Editing a nanobody against the phosphocarrier protein NPr

The target was NPr from Alphaproteobacteria, possibly a single domain of it: MPTRRFEIVNEKGLHARASARFVETVELFDARARVARDGLVAEGDSLMGLLMLTASRGTTIEVEASGAEAEAMLDALGELIATRFGEEM

The starting nanobody was: EVQLVESGGGVVQPGRSLRLSCAASGFTFRYYGMHWVRQAPGKGLEWIGNILPGGTTDYNPSLKSLVTISRDDSTNTLYLQMNSLRAEDTAIYYCARNAYPGGTSYDDIKYWGKGTLVTVSS

The predicted pose of the binder on its target:
């Protein structure tokens, strides 16, 4: 199961809109994501779970992927995060 | 800087086929959904369709039988194949990119090319 670490770089971090866009990106793929921060764990398709991670700018999340398109999903999530979830800041 | 440059437009006779290209730069092309949109003289924008990361396509039902969207992630190029062209297909054709990788709808479009003109005329 491939795993990647991503640094949160947008100003608001993994807030409601960013988390929704994370979920939307996960749902494009035949894959599942399990997201962890400092011992907290959330499913990548759970908006409330992602919000509860409280991942602010500068924190690192770990994403473990499974399924047929796991690597493609991780690639897209990396781009999403690196481009600040499509936010200006 | 996100740049999208369409090419392949021109004057073609009715009934002919035409393939448009869109050269993408300034971003990692393979991670984004891409769209084709057109605007006929004096009309509003008409969504043609999209293609997602991984190649899944969706089309405007009224155009589905006439068009095919494809992408080549190795050359960062989006394509629109149009068949059996008619005079009403005369339009400026735009390449467009979603704001973020998970965006799938027309409402998620943020970046646009300058367009390429297709004129279908005898």

The site was a largely helical face of NPr, with Arg21, Glu24, Thr25 and Leu28 along one stretch and Asp75, Ala76, Glu79, Leu80 and Thr83 along another, bordered by loops. Residues are numbered sequentially along each chain, not by an antibody scheme. All structures, and all judgements about binding, were computed rather than measured.

At the start, the binder's CDR1 laid Tyr31 and Tyr32 against target Glu79. From CDR3, Tyr100 and Pro101 met target Leu80, the Gly102 backbone hydrogen-bonded to target Thr25, and Lys110 paired with target Glu88. Each round edited the best design so far, called the parent sequence.

Round 1. Y100W/P101H changed two CDR3 residues: Tyr100 had rested against target Arg21 and Leu80 and hydrogen-bonded to Glu24, while Pro101 had contacted Glu79 and Leu80. Given these edits, the variant was expected to fall far short of the parent sequence in binding. No reliable pose emerged. Two larger rings may have crowded the helices, though neither could be blamed alone.

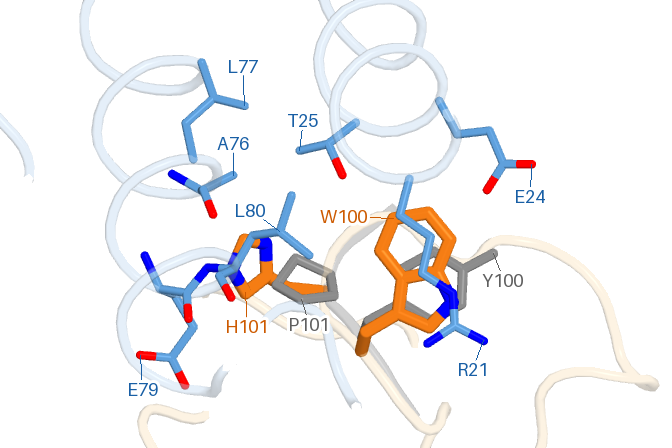
Y100W/P101H laid onto the parent pose, with old side chains gray, new ones orange, and target residues including Arg21, Glu24, Glu79 and Leu80 blue. These views use one predicted model apiece and draw its polar contacts as dashes; some don't hold up in repeat predictions, and the text doesn't count them.

Round 2. Before Y31F/A99M/P101V, binder Tyr31 had lain against target Asp75 and Glu79, Ala99 had grazed Gly86, and Pro101 had met Glu79 and Leu80. For predicted binding, the combination was beneficial, and it became the parent sequence. Phe31 and Val101 kept the old contacts and both reached target Ala76, while Met99 only brushed Arg21 and Gly86. The backbone hydrogen bond to target Thr25 passed from Gly102 to Val101, and Tyr32 lost its bond and packing with Glu79. Better nonpolar coverage of Ala76 plausibly helped offset that loss.

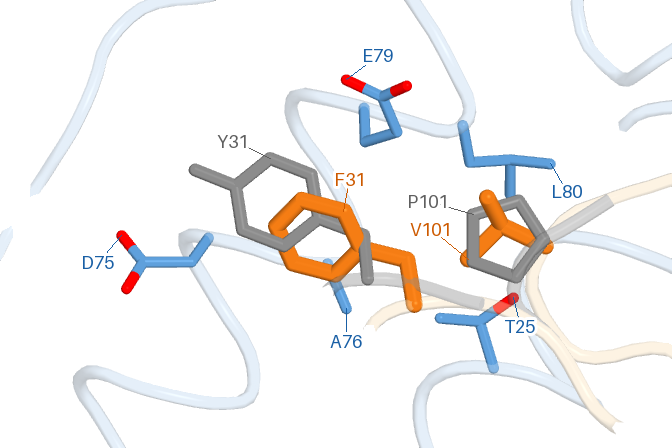
P101V and Y31F beside target Thr25, Asp75, Ala76, Glu79 and Leu80.

Round 3. T28G removed a CDR1 side chain that had only skimmed target Glu79. The variant was predicted to engage NPr far less strongly than the parent sequence and could not be placed with confidence. So slight a contact did not explain this; perhaps glycine loosened the loop carrying Phe31.

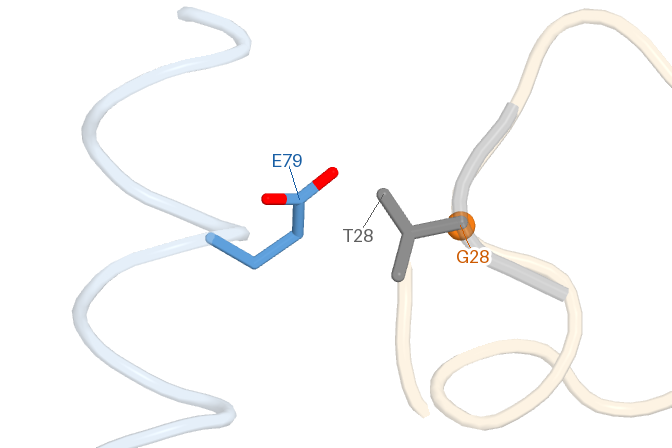
T28G laid onto the parent pose near target Glu79.

Round 4. Y32S/L52V shortened two marginal residues: Tyr32 in CDR1 had grazed target Glu79 and Thr83, and Leu52 in CDR2 had grazed Leu28. In the model, the binder ended up binding far worse, with no settled pose. Either side chain might have braced the binder's own loops, a role that target contacts would not reveal.

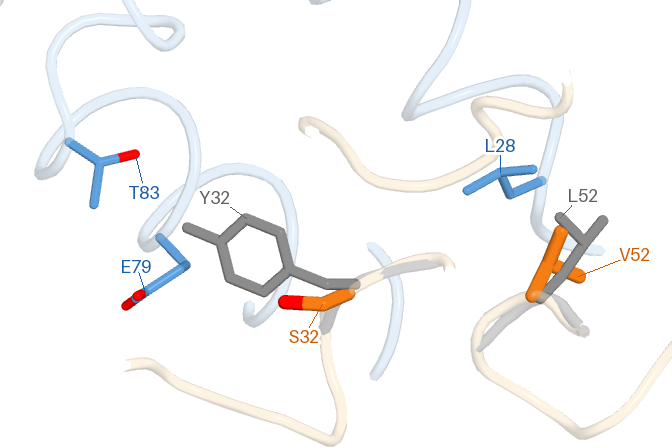
Y32S/L52V overlaid on the parent pose, with target Leu28, Glu79 and Thr83.

Round 5. F31Y/M99I/Y100F altered Phe31, which had covered target Asp75, Ala76 and Glu79; Met99, lightly touching Arg21 and Gly86; and Tyr100, which had contacted Arg21, Glu24 and Leu80. The variant was expected to bind far more weakly than the parent sequence, and its placement was uncertain. Phenylalanine lacks the hydroxyl that presumably bonded to target Glu24, but the other edits could also have mattered.

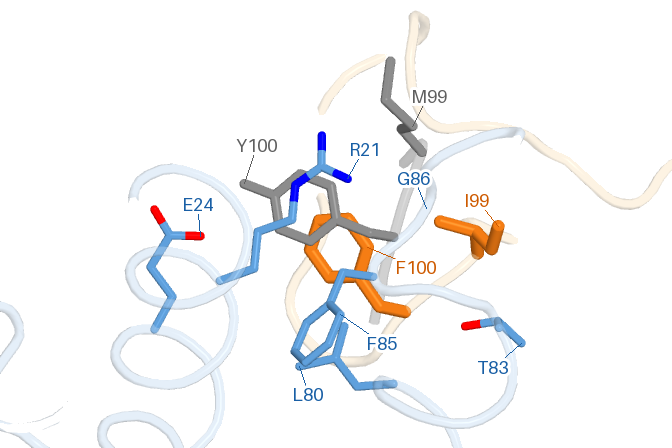
Y100F and M99I among target Arg21, Glu24, Leu80, Thr83, Phe85 and Gly86.

Round 6. Y100W, now alone, replaced the tyrosine that had bonded to target Glu24 and leaned on Arg21 and Leu80. As far as computed binding went, it was severely detrimental, leaving no dependable pose. An aromatic ring was apparently not enough: the indole is wider and cannot put its donor where tyrosine puts its hydroxyl.

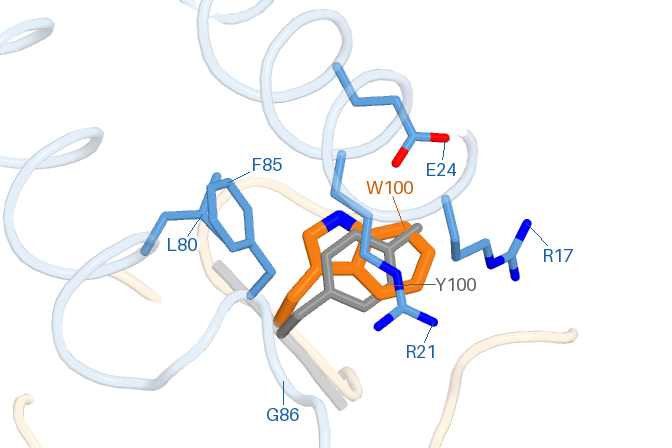
Y100W laid onto the parent pose near target Arg17, Arg21, Glu24 and Leu80.

Round 7. F31R put a positive charge where the CDR1 ring had covered target Asp75, Ala76 and Glu79. The modelled variant engaged NPr much less strongly than the parent sequence and had no convincing pose. Despite its two acids, this patch seemed to prefer a ring lying across Ala76 and the neighbouring side-chain carbons.

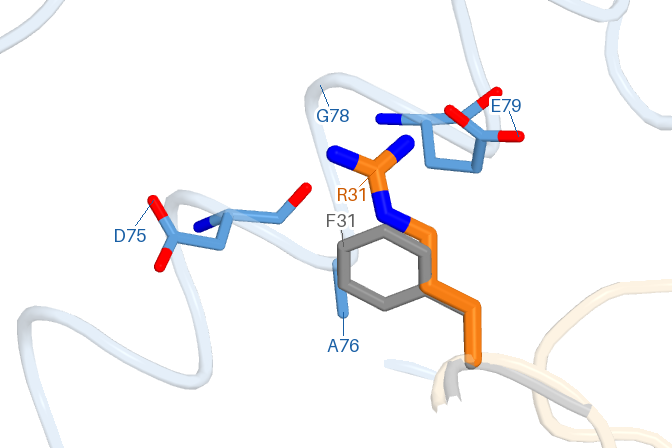
F31R overlaid on the parent pose, with target Asp75, Ala76, Gly78 and Glu79.

Round 8. V101P restored the original proline where valine had contacted target Ala76, Glu79 and Leu80 and bonded through its backbone to Thr25. The binder ended up with worse predicted binding. Pro101 retained only Glu79 and Leu80. Binder Tyr32 regained its bond and packing with Glu79, and binder Arg30 formed a salt bridge with Asp75, yet these did not compensate. This reversal isolated a contribution from Val101, probably because valine reached Ala76 and offered the backbone NH that proline lacks.

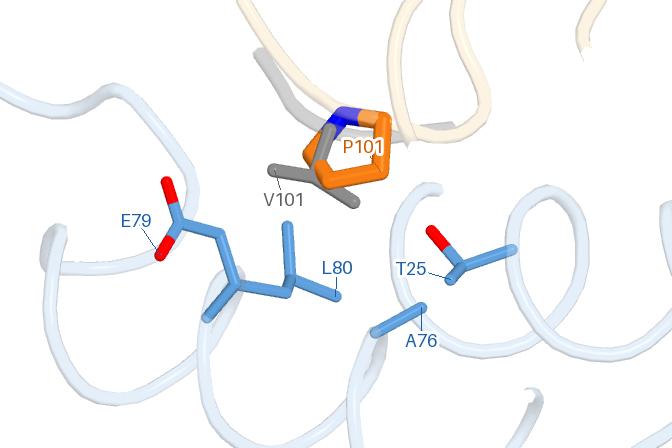
V101P beside target Thr25, Ala76, Glu79 and Leu80.

Round 9. F31N/P53W/Y100Q put amides in place of the rings on the target's Ala76 and Glu24 patches, and enlarged CDR2 Pro53, which had made no steady contact. The variant was expected to fall well below the parent sequence in binding, and no clear pose was found. Lost aromatic packing was a likely cause, although the new tryptophan could also have disturbed CDR2.

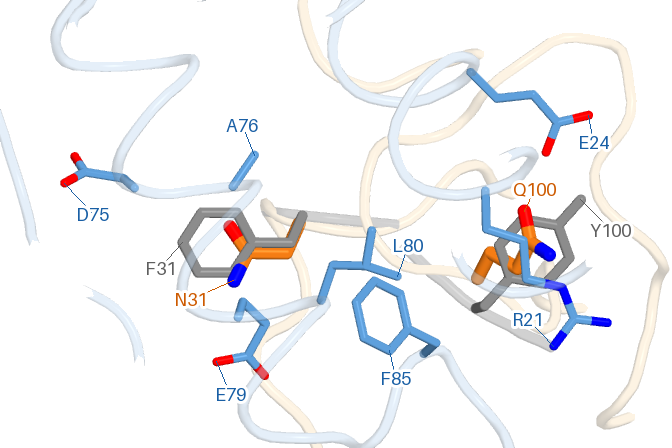
Y100Q and F31N laid onto the parent pose near target Arg21, Glu24, Asp75, Ala76 and Glu79.

Round 10. T28E/Y32T/K110Y changed Thr28 and Tyr32, both at the fringe of target Glu79, and Lys110, which had formed a salt bridge with Glu88. The set was highly detrimental to predicted binding and gave no trustworthy pose. Adding an acid and removing a base may have suited this acidic surface poorly, though the effects were not separated.

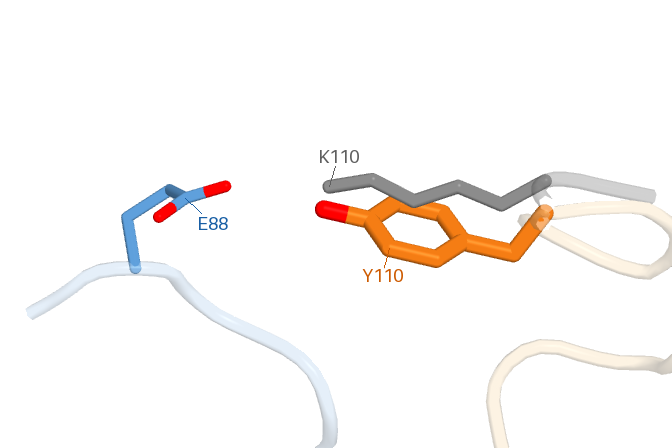
K110Y overlaid on the parent pose beside target Glu88.

Round 11. G54T added a side chain at a CDR2 position with no consistent target contact. The variant was predicted to engage NPr more strongly than the parent sequence, and it was carried forward. Thr54 settled against Phe29 in a target loop, probably extending the interface with a small patch of nonpolar contact.

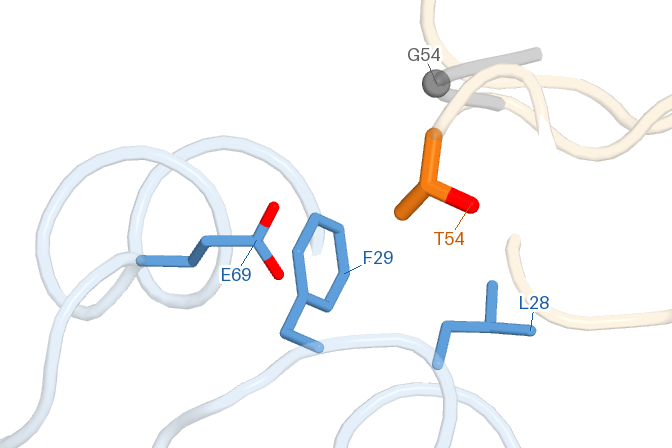
G54T with target Leu28, Phe29 and Glu69.

Round 12. T54Y/Y100D replaced that threonine on target Phe29 along with Tyr100, which now lay against Arg21 and Glu24 and still bonded to the latter. The binder came out far worse in computed binding, without a reliable pose. Aspartate would plausibly repel Glu24 while giving up the ring's packing, so little could be concluded about Tyr54.

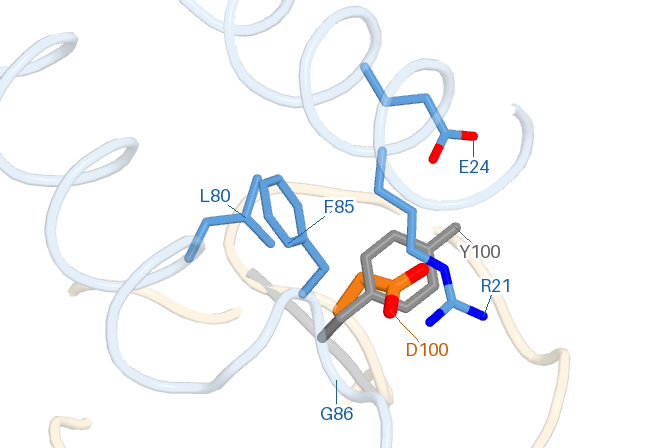
Y100D laid onto the parent pose near target Arg21, Glu24 and Leu80.

Round 13. F31H/L52M/T54V altered the binder's contacts with the target's Ala76 patch, Leu28 (a faint one) and Phe29, respectively. Given these edits, binding was expected to fall far short of the parent sequence. The pose was unresolved. Histidine may have been too polar for its patch, but either CDR2 edit could have contributed.

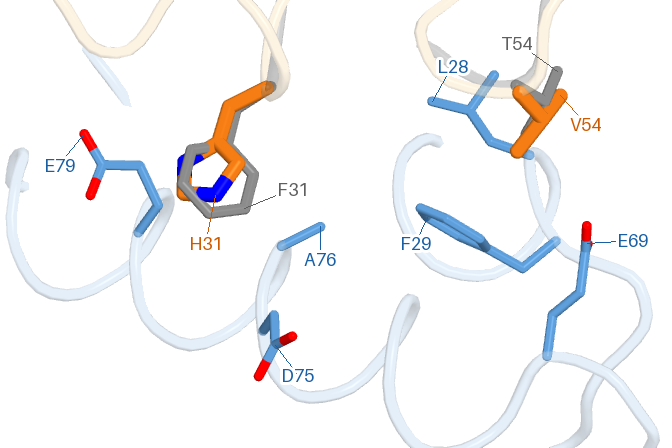
F31H and T54V overlaid on the parent pose, with target Phe29, Asp75, Ala76 and Glu79.

Round 14. F31Y/T54G/M99I reverted the binder residues lying on target Ala76 and Phe29, and changed the methionine that had brushed Arg21 and Gly86. For modelled binding this was strongly detrimental, and no confident placement resulted. Tyr31 and Gly54 had both been compatible with a pose at the start, so suspicion fell on Ile99, whose branching might distort CDR3. However, M99I was only ever tried alongside F31Y.

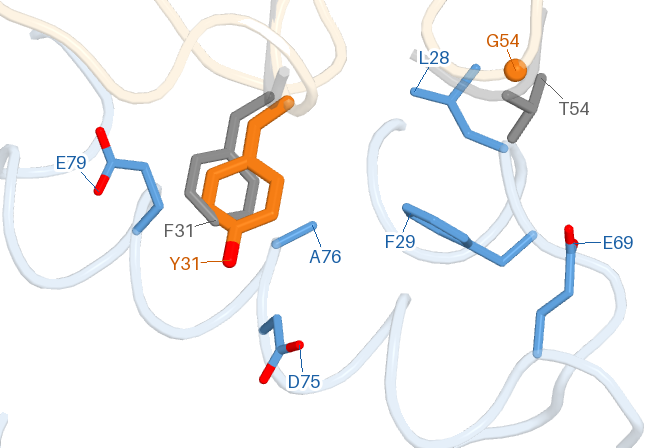
F31Y and T54G near target Phe29, Asp75, Ala76 and Glu79.

Round 15. T56R/G103A changed one residue in CDR2 and one in CDR3, neither in steady contact with NPr. The variant was computed to engage the target more strongly than the parent sequence and took its place. Neither new residue made a lasting contact, leaving the gain unexplained. Arginine might have added long-range attraction to the acidic face, or alanine might have stiffened CDR3.

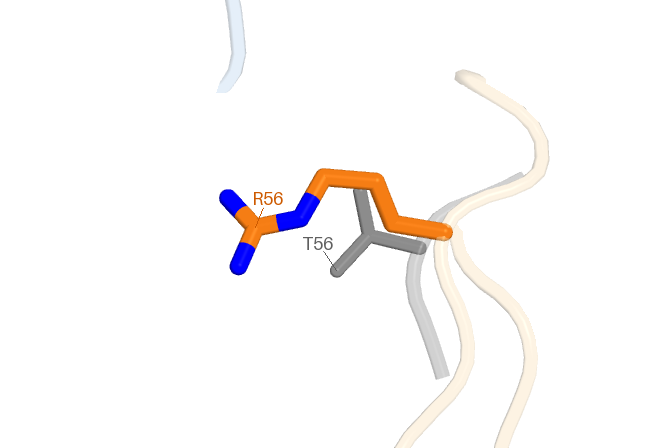
T56R, with no target residue close enough to be drawn.

Round 16. L52Q put a polar amide in place of the CDR2 leucine that had lightly touched target Leu28. The binder ended up with far worse predicted binding and no secure pose. That contact seemed too small to account for it, suggesting that Leu52 provided hydrophobic support within the binder.

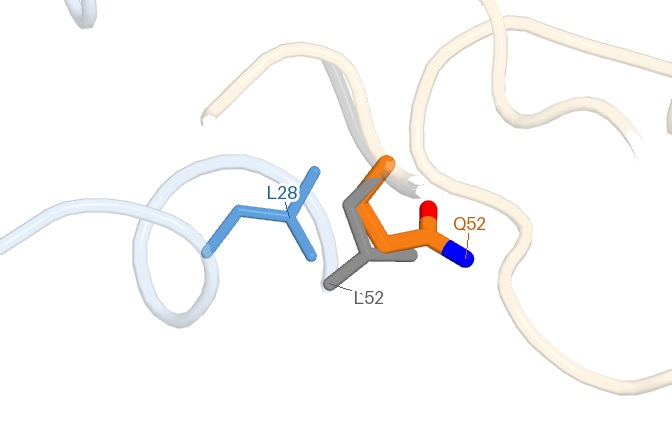
L52Q laid onto the parent pose beside target Leu28.

The best design came from round 15, carried Y31F/G54T/T56R/A99M/P101V/G103A, and was predicted to bind far better than the starting nanobody, with a confidently modelled interface: EVQLVESGGGVVQPGRSLRLSCAASGFTFRFYGMHWVRQAPGKGLEWIGNILPTGRTDYNPSLKSLVTISRDDSTNTLYLQMNSLRAEDTAIYYCARNMYVGATSYDDIKYWGKGTLVTVSS

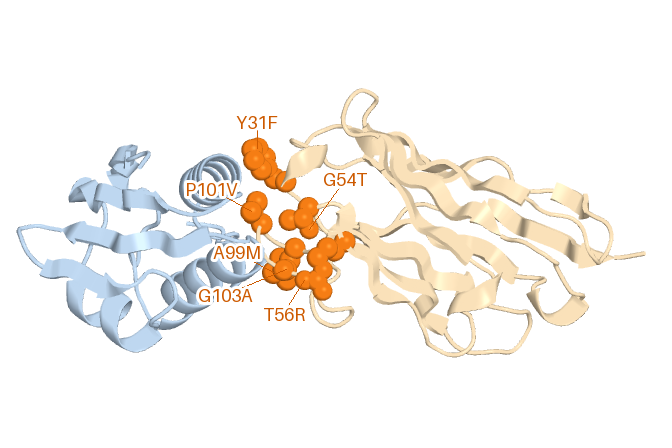
The final complex, with the target pale blue, the binder pale orange and the side chains that differ from the start as orange spheres.

The predictions favored an interface carried by four binder positions. At 31 they preferred a nonpolar ring over target Asp75, Ala76 and Glu79, and at 100 a tyrosine lying against Arg21 and bonding to Glu24. At 101 they favored valine, with its compact side chain on target Ala76, Glu79 and Leu80 and its backbone free to bond to Thr25, and at 54 a threonine against Phe29. Arg56 and Ala103 helped as a pair, while the share due to Met99 was never isolated. Binder Asp108 remained near target Glu24, a possible repulsion that went untested.

The predictions argued against arginine at binder position 31, tryptophan at 100 and proline at 101, and every variant that replaced Tyr100 fared far worse. They also favored keeping binder Thr28 and Leu52, where single edits were costly even though those residues scarcely reached the target.